Client: How does a binder grip a helical surface where aromatic rings and methionines lie among charged side chains? That is the problem posed by this site on the ATP-dependent Clp protease proteolytic subunit from Polynucleobacter.

The target is: MRVSGQIDEDLDNKFNELLSIFEKKNCRKISLYLNSYGGQLFYGVKIGETVRKKNIETFMTDNCDSACGYIFIGGIKRNIKKYRTMGFHQTSVDDGRCITKKTSVDLIDRKIIEFGNSYVRMMLGDKSSKKWISYEDMTNCNNMLHVSSSELLKDGIVDNVFD

The starting nanobody is: QVQLQESGGGLVQAGGSLRLSCAASGQTDSIKATGWFRQAPGKEREFVALISSFLNTTYYADSVQGRFTISRDNAETTVYLQMNSLKPEDTAVYYCAAAKWWFADSAEEYDYWGQGTQVTVSS

Consultant: It has to cover greasy surface without stranding charges away from water. Every structure and binding effect discussed here is computed, and none is measured. Numbering runs sequentially along each chain and follows no antibody scheme.

Client: With Trp101Glu in CDR3, does the binder become less sticky?

Consultant: Yes, far less sticky, by prediction. The tryptophan lies against target Glu49, Arg52, Lys53 and Met122, whereas the glutamate design has no reliable bound arrangement. It probably loses a broad packing surface and brings negative charge too near Glu49.

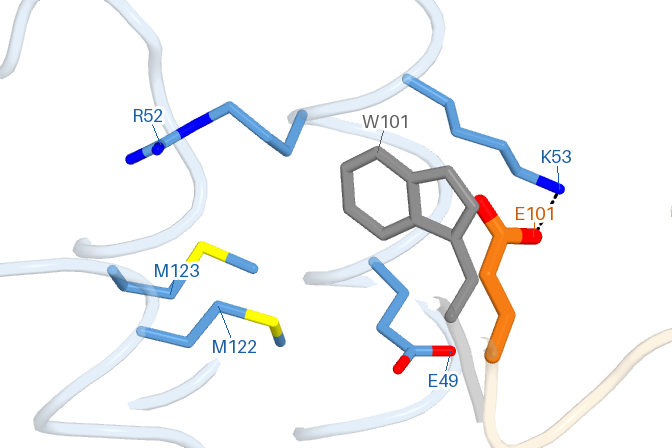
Trp101Glu, with the old side chain gray, the new one orange, and target Glu49, Arg52, Lys53 and Met122 blue. These views use one predicted model apiece and draw its polar contacts as dashes; the discussion ignores those that don't recur across predictions.

Client: Does Ser53Asp in CDR2 improve complementarity?

Consultant: No, predicted binding is essentially unchanged. Neither side chain makes lasting contact with the target, and serine stays.

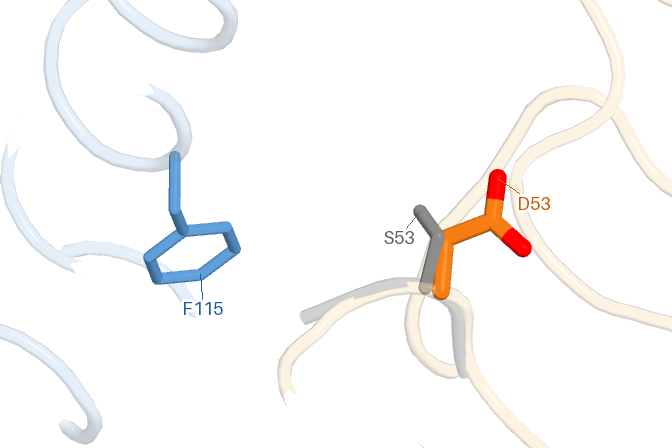
Ser53Asp with target Phe115.

Client: What's the verdict on Tyr59Phe in CDR2?

Consultant: Indifferent: no real change is predicted. Tyrosine grazes target Phe42 and Lys46, while phenylalanine settles against Lys46. The hydroxyl seems dispensable, but removing it earns nothing, so tyrosine stays.

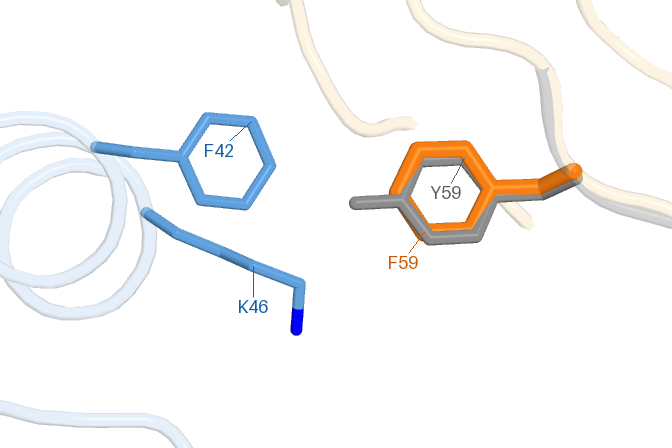
Tyr59Phe with target Phe42 and Lys46.

Client: Does the Phe103Asp design, altered in CDR3, bind more or less avidly?

Consultant: Far less avidly, as modelled. The binder's phenylalanine rests on target Phe42 and Lys46, with backbone hydrogen bonds to Glu49 and Lys53. Aspartate yields no convincing complex, suggesting that nearby lysines cannot compensate for the lost ring.

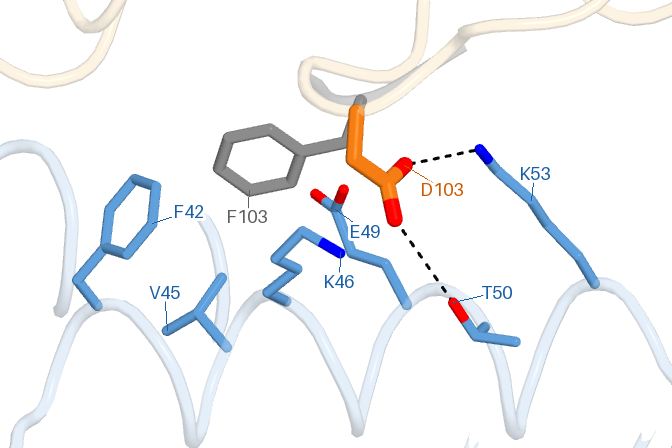
Phe103Asp with target Phe42, Lys46, Glu49 and Lys53.

Client: Does Ser53Ile reduce the binder's hold?

Consultant: No, the predicted hold becomes firmer, and this design becomes the baseline. Isoleucine, like serine, has no persistent target contact, so the effect may be indirect. Binder Phe54 leaves target Phe42 and gains Glu114 and Ser118, while binder Phe103 gains target Val45. The branched side chain may reseat CDR2.

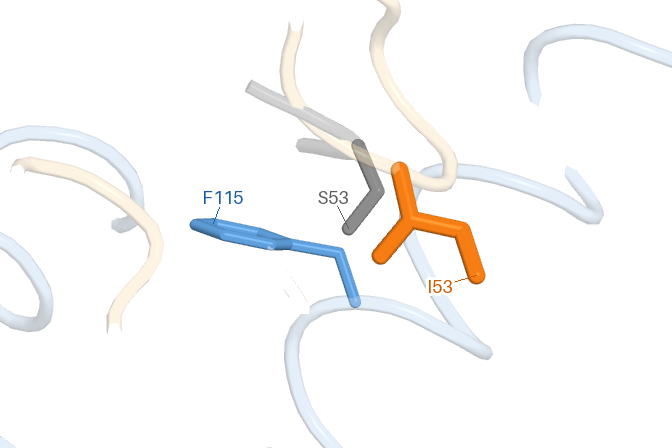
Ser53Ile with target Phe115.

Client: Does Phe103Gln gain or lose affinity against that baseline?

Consultant: It loses a great deal of predicted affinity. The ring covers target Phe42, Val45 and Lys46, and with glutamine the binder cannot be placed reliably. A neutral polar group apparently suits this patch no better than a charged one.

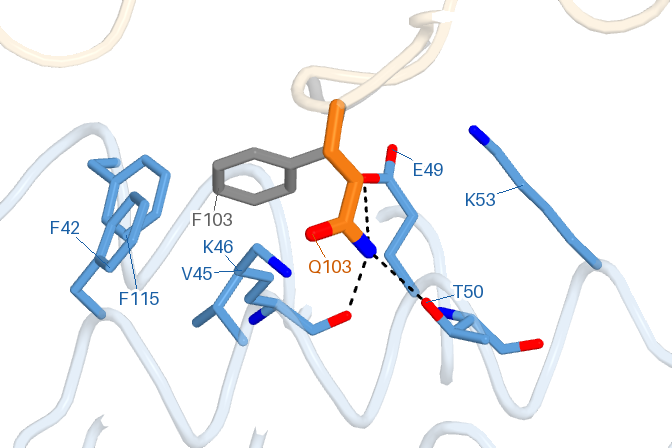
Phe103Gln with target Phe42, Val45, Lys46 and Phe115.

Client: Does Lys32Arg in CDR1 make the binder less sticky?

Consultant: Yes, less sticky in the prediction, so lysine stays. Lysine brushes target Ser118, while arginine finds no stable partner. Binder Phe54 slips from target Glu114 and Ser118 back to Phe42, and target Phe115 loses binder Leu55 while gaining binder Phe103. That rearrangement may be the cost.

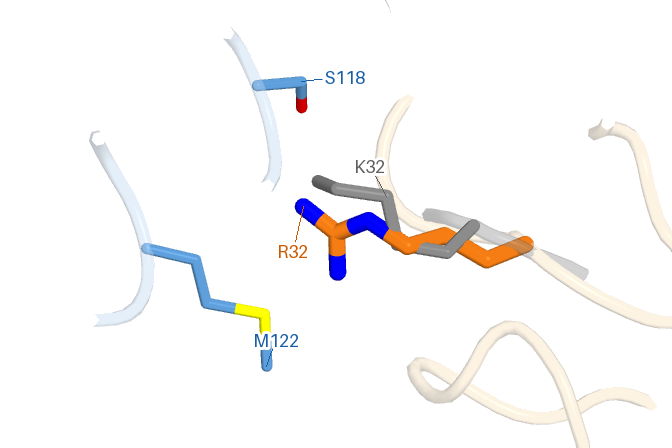
Lys32Arg with target Ser118 and Met122.

Client: Does Phe103Asp improve complementarity now that the binder carries Ile53?

Consultant: No, computed binding worsens sharply. The ring's packing on target Phe42, Val45 and Lys46 is lost, and again no credible complex emerges.

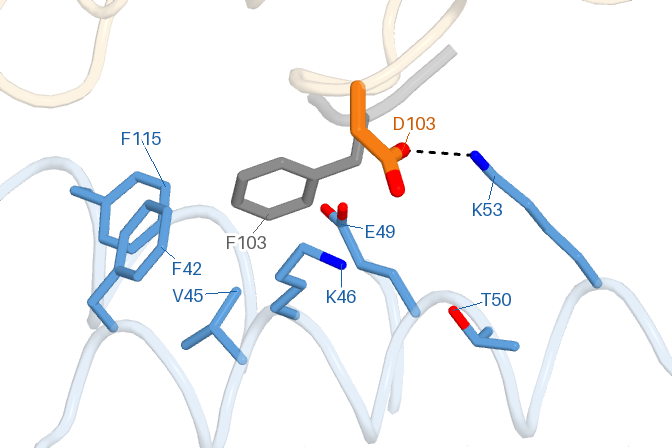
Phe103Asp with target Phe42, Val45, Lys46 and Phe115.

Client: What's the verdict on Lys32Tyr?

Consultant: Unfavorable: much weaker predicted binding, with no dependable bound structure. Losing lysine's light touch on target Ser118 hardly explains that, though a rigid ring may not fit here.

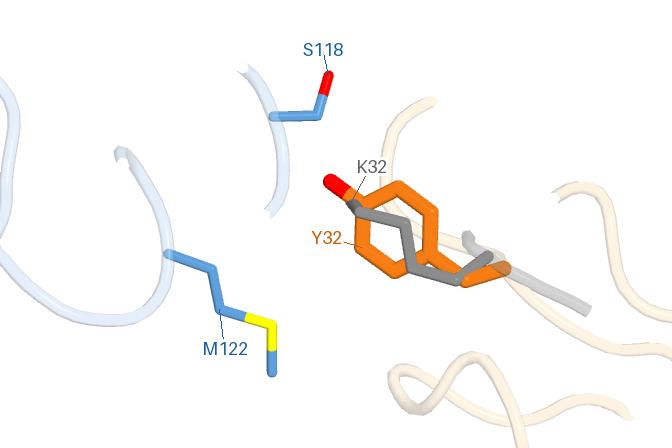
Lys32Tyr with target Ser118 and Met122.

Client: Does the Lys100Arg design, altered in CDR3, bind more or less avidly than the baseline?

Consultant: About equally avidly, as computed, so it is not adopted. Both side chains only skim target Met122, and arginine's extra hydrogen-bond donors find no use on the target.

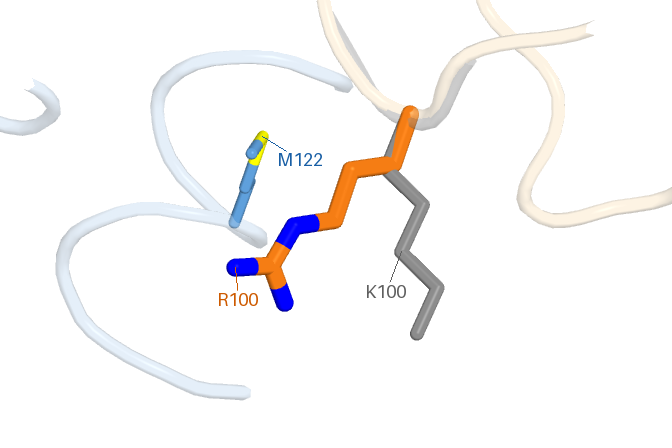
Lys100Arg with target Met122.

Client: Does Phe103Met loosen the hold?

Consultant: Yes, the modelled hold is reduced. Methionine keeps contact with target Phe42 and the backbone hydrogen bonds to Glu49 and Lys53, but loses Val45 and Lys46. A flexible hydrophobic chain seems only a partial replacement for a flat ring.

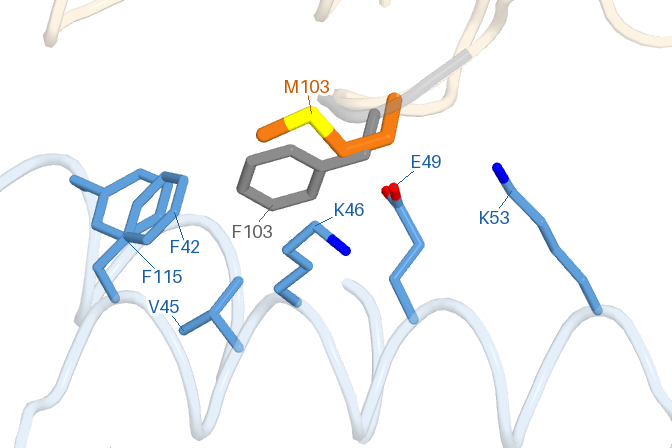
Phe103Met with target Phe42, Val45, Lys46, Glu49 and Lys53.

Client: Does Lys100Gln gain or lose affinity?

Consultant: Neither; predicted affinity is conserved, and the baseline stands. Glutamine grazes target Met122 just as lysine does, so the positive charge appears unimportant.

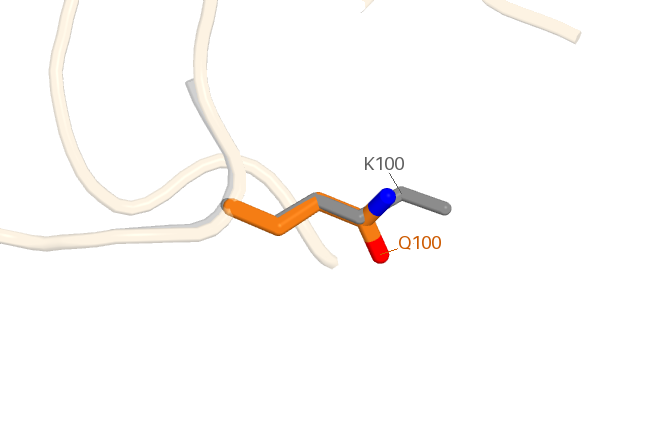
Lys100Gln, with no target residue near enough to be drawn.

Client: With Trp102Phe in CDR3, does the binder become less sticky?

Consultant: No, it is predicted to become stickier, and the baseline now carries Ser53Ile/Trp102Phe. Phenylalanine retains the backbone hydrogen bond to target Glu49 and the packing against Glu49 and Phe115, while shedding tryptophan's contacts with Ser118, Tyr119 and Met122. Those losses do not explain the gain, but perhaps the smaller ring fits with less strain.

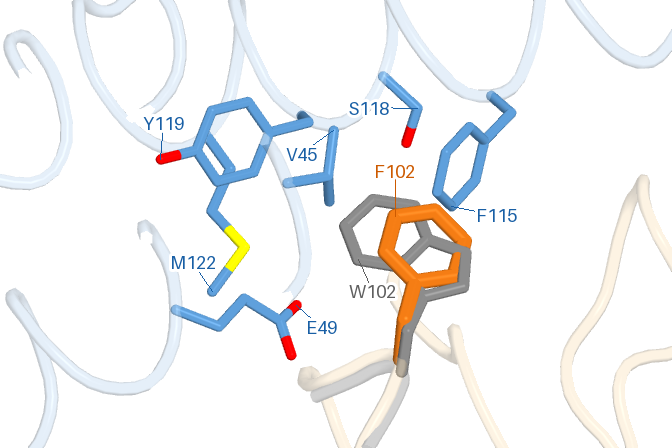
Trp102Phe with target Glu49, Phe115, Ser118, Tyr119 and Met122.

Client: Does Thr57Asn in CDR2 improve complementarity?

Consultant: No, modelled binding is far worse. Both residues touch target Phe42, but binder Phe54 moves off target Lys111, Glu114 and Ser118 onto Phe42 and Val45, and binder Ile53 meets target Phe115. Threonine's branched shape may support the loop, and its methyl may suit an aromatic neighbor better than an amide does.

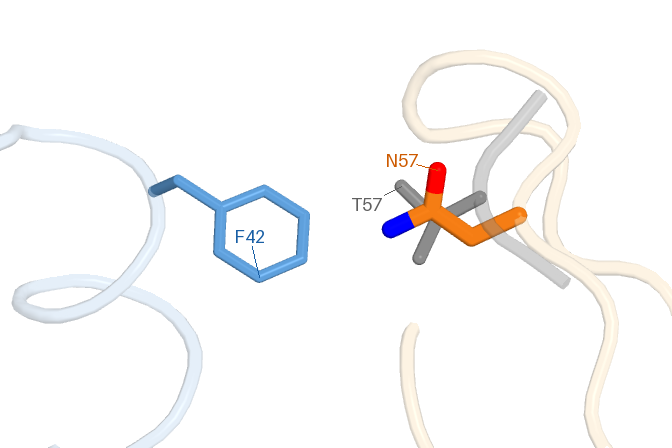
Thr57Asn with target Phe42.

Client: What's the verdict on Phe103Leu?

Consultant: Unfavorable: binding is expected to be much weaker. Leucine preserves the backbone hydrogen bonds and touches target Phe42 and Lys46, but misses Val45 and Phe115, which the ring reaches in this baseline. Target Met122 also passes from binder Trp101 to binder Phe102. Hydrophobicity alone seems insufficient without the ring's reach.

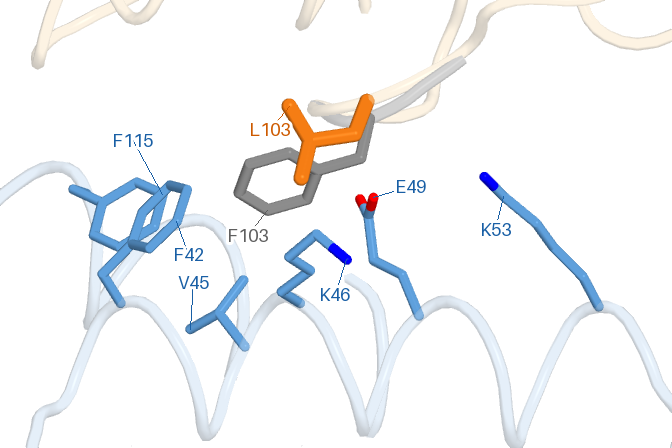
Phe103Leu with target Phe42, Val45, Lys46 and Phe115.

Client: On the present baseline, does Lys32Arg make the nanobody bind more or less avidly?

Consultant: More avidly, by prediction, and the substitution is kept. Where lysine only brushes target Ser118, arginine now hydrogen-bonds to its side chain and backbone and lies against Met122. Binder Phe102 also gains target Ser118. This design differs from the earlier arginine design only by Trp102Phe, so the smaller ring plausibly frees room for the guanidinium group.

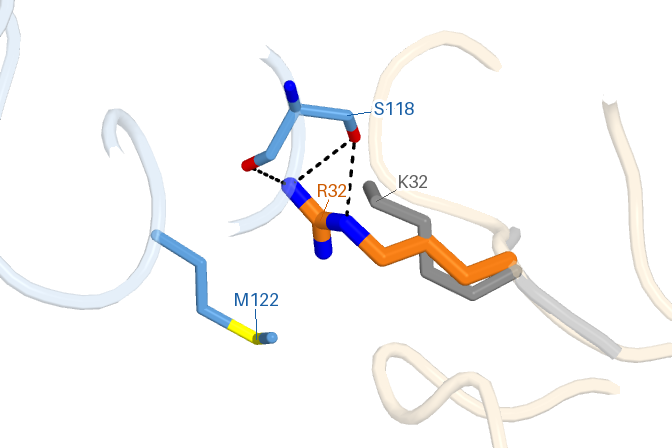
Lys32Arg with target Ser118 and Met122.

Client: Does Trp101Asp reduce the hold?

Consultant: Yes, the predicted hold is greatly reduced. Tryptophan's packing across target Glu49, Arg52, Lys53 and Met122 disappears, leaving no trustworthy complex. As with glutamate, a small acid seems unable to replace the broad indole.

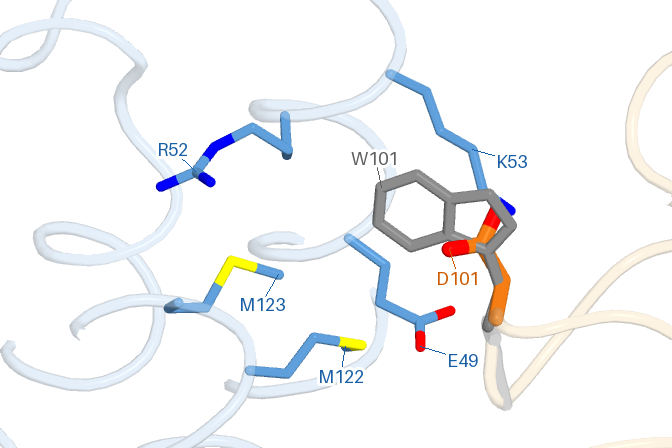
Trp101Asp with target Glu49, Arg52, Lys53 and Met122.

Client: Which design is best overall?

Consultant: Lys32Arg/Ser53Ile/Trp102Phe, which has a confidently modelled interface and far better predicted binding than the start.

Its sequence is: QVQLQESGGGLVQAGGSLRLSCAASGQTDSIRATGWFRQAPGKEREFVALISIFLNTTYYADSVQGRFTISRDNAETTVYLQMNSLKPEDTAVYYCAAAKWFFADSAEEYDYWGQGTQVTVSS

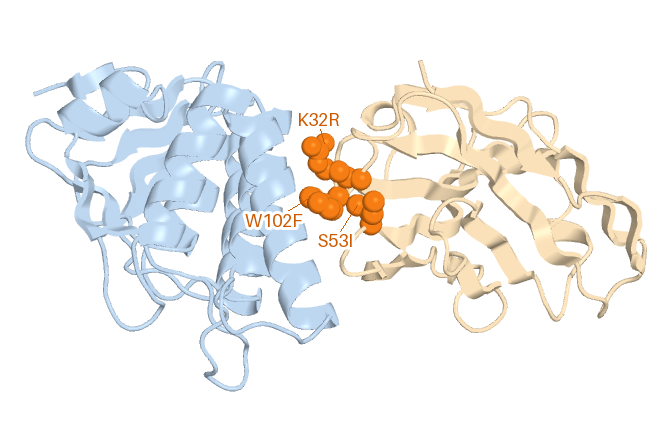
The final complex, with the target pale blue, the binder pale orange and the Lys32Arg/Ser53Ile/Trp102Phe side chains as orange spheres.

Client: What does this target want from a binder?

Consultant: The predictions favor an aromatic CDR3. Binder Trp101 spans target Met122 and the neighboring charged side chains, while binder Phe103 covers target Phe42, Val45, Lys46 and Phe115. Between them, phenylalanine is preferred to tryptophan, and with that smaller ring, arginine at binder position 32 can hydrogen-bond to target Ser118.

In CDR2, they favor isoleucine at 53, probably for loop shape, and threonine at 57. Binder Phe54 and Leu55 pack around target Lys111 and Phe115, and binder Glu76 and Glu109 form salt bridges with target Lys111 and Lys53 respectively, though no substitution tests those four binder residues. Binder positions 59 and 100 tolerate the changes tried.

The predictions argue against acids at binder position 101, polar or aliphatic replacements at 103, asparagine at 57 and tyrosine at 32. Despite the site's many positive charges, they favor keeping the rings over trading them for acids.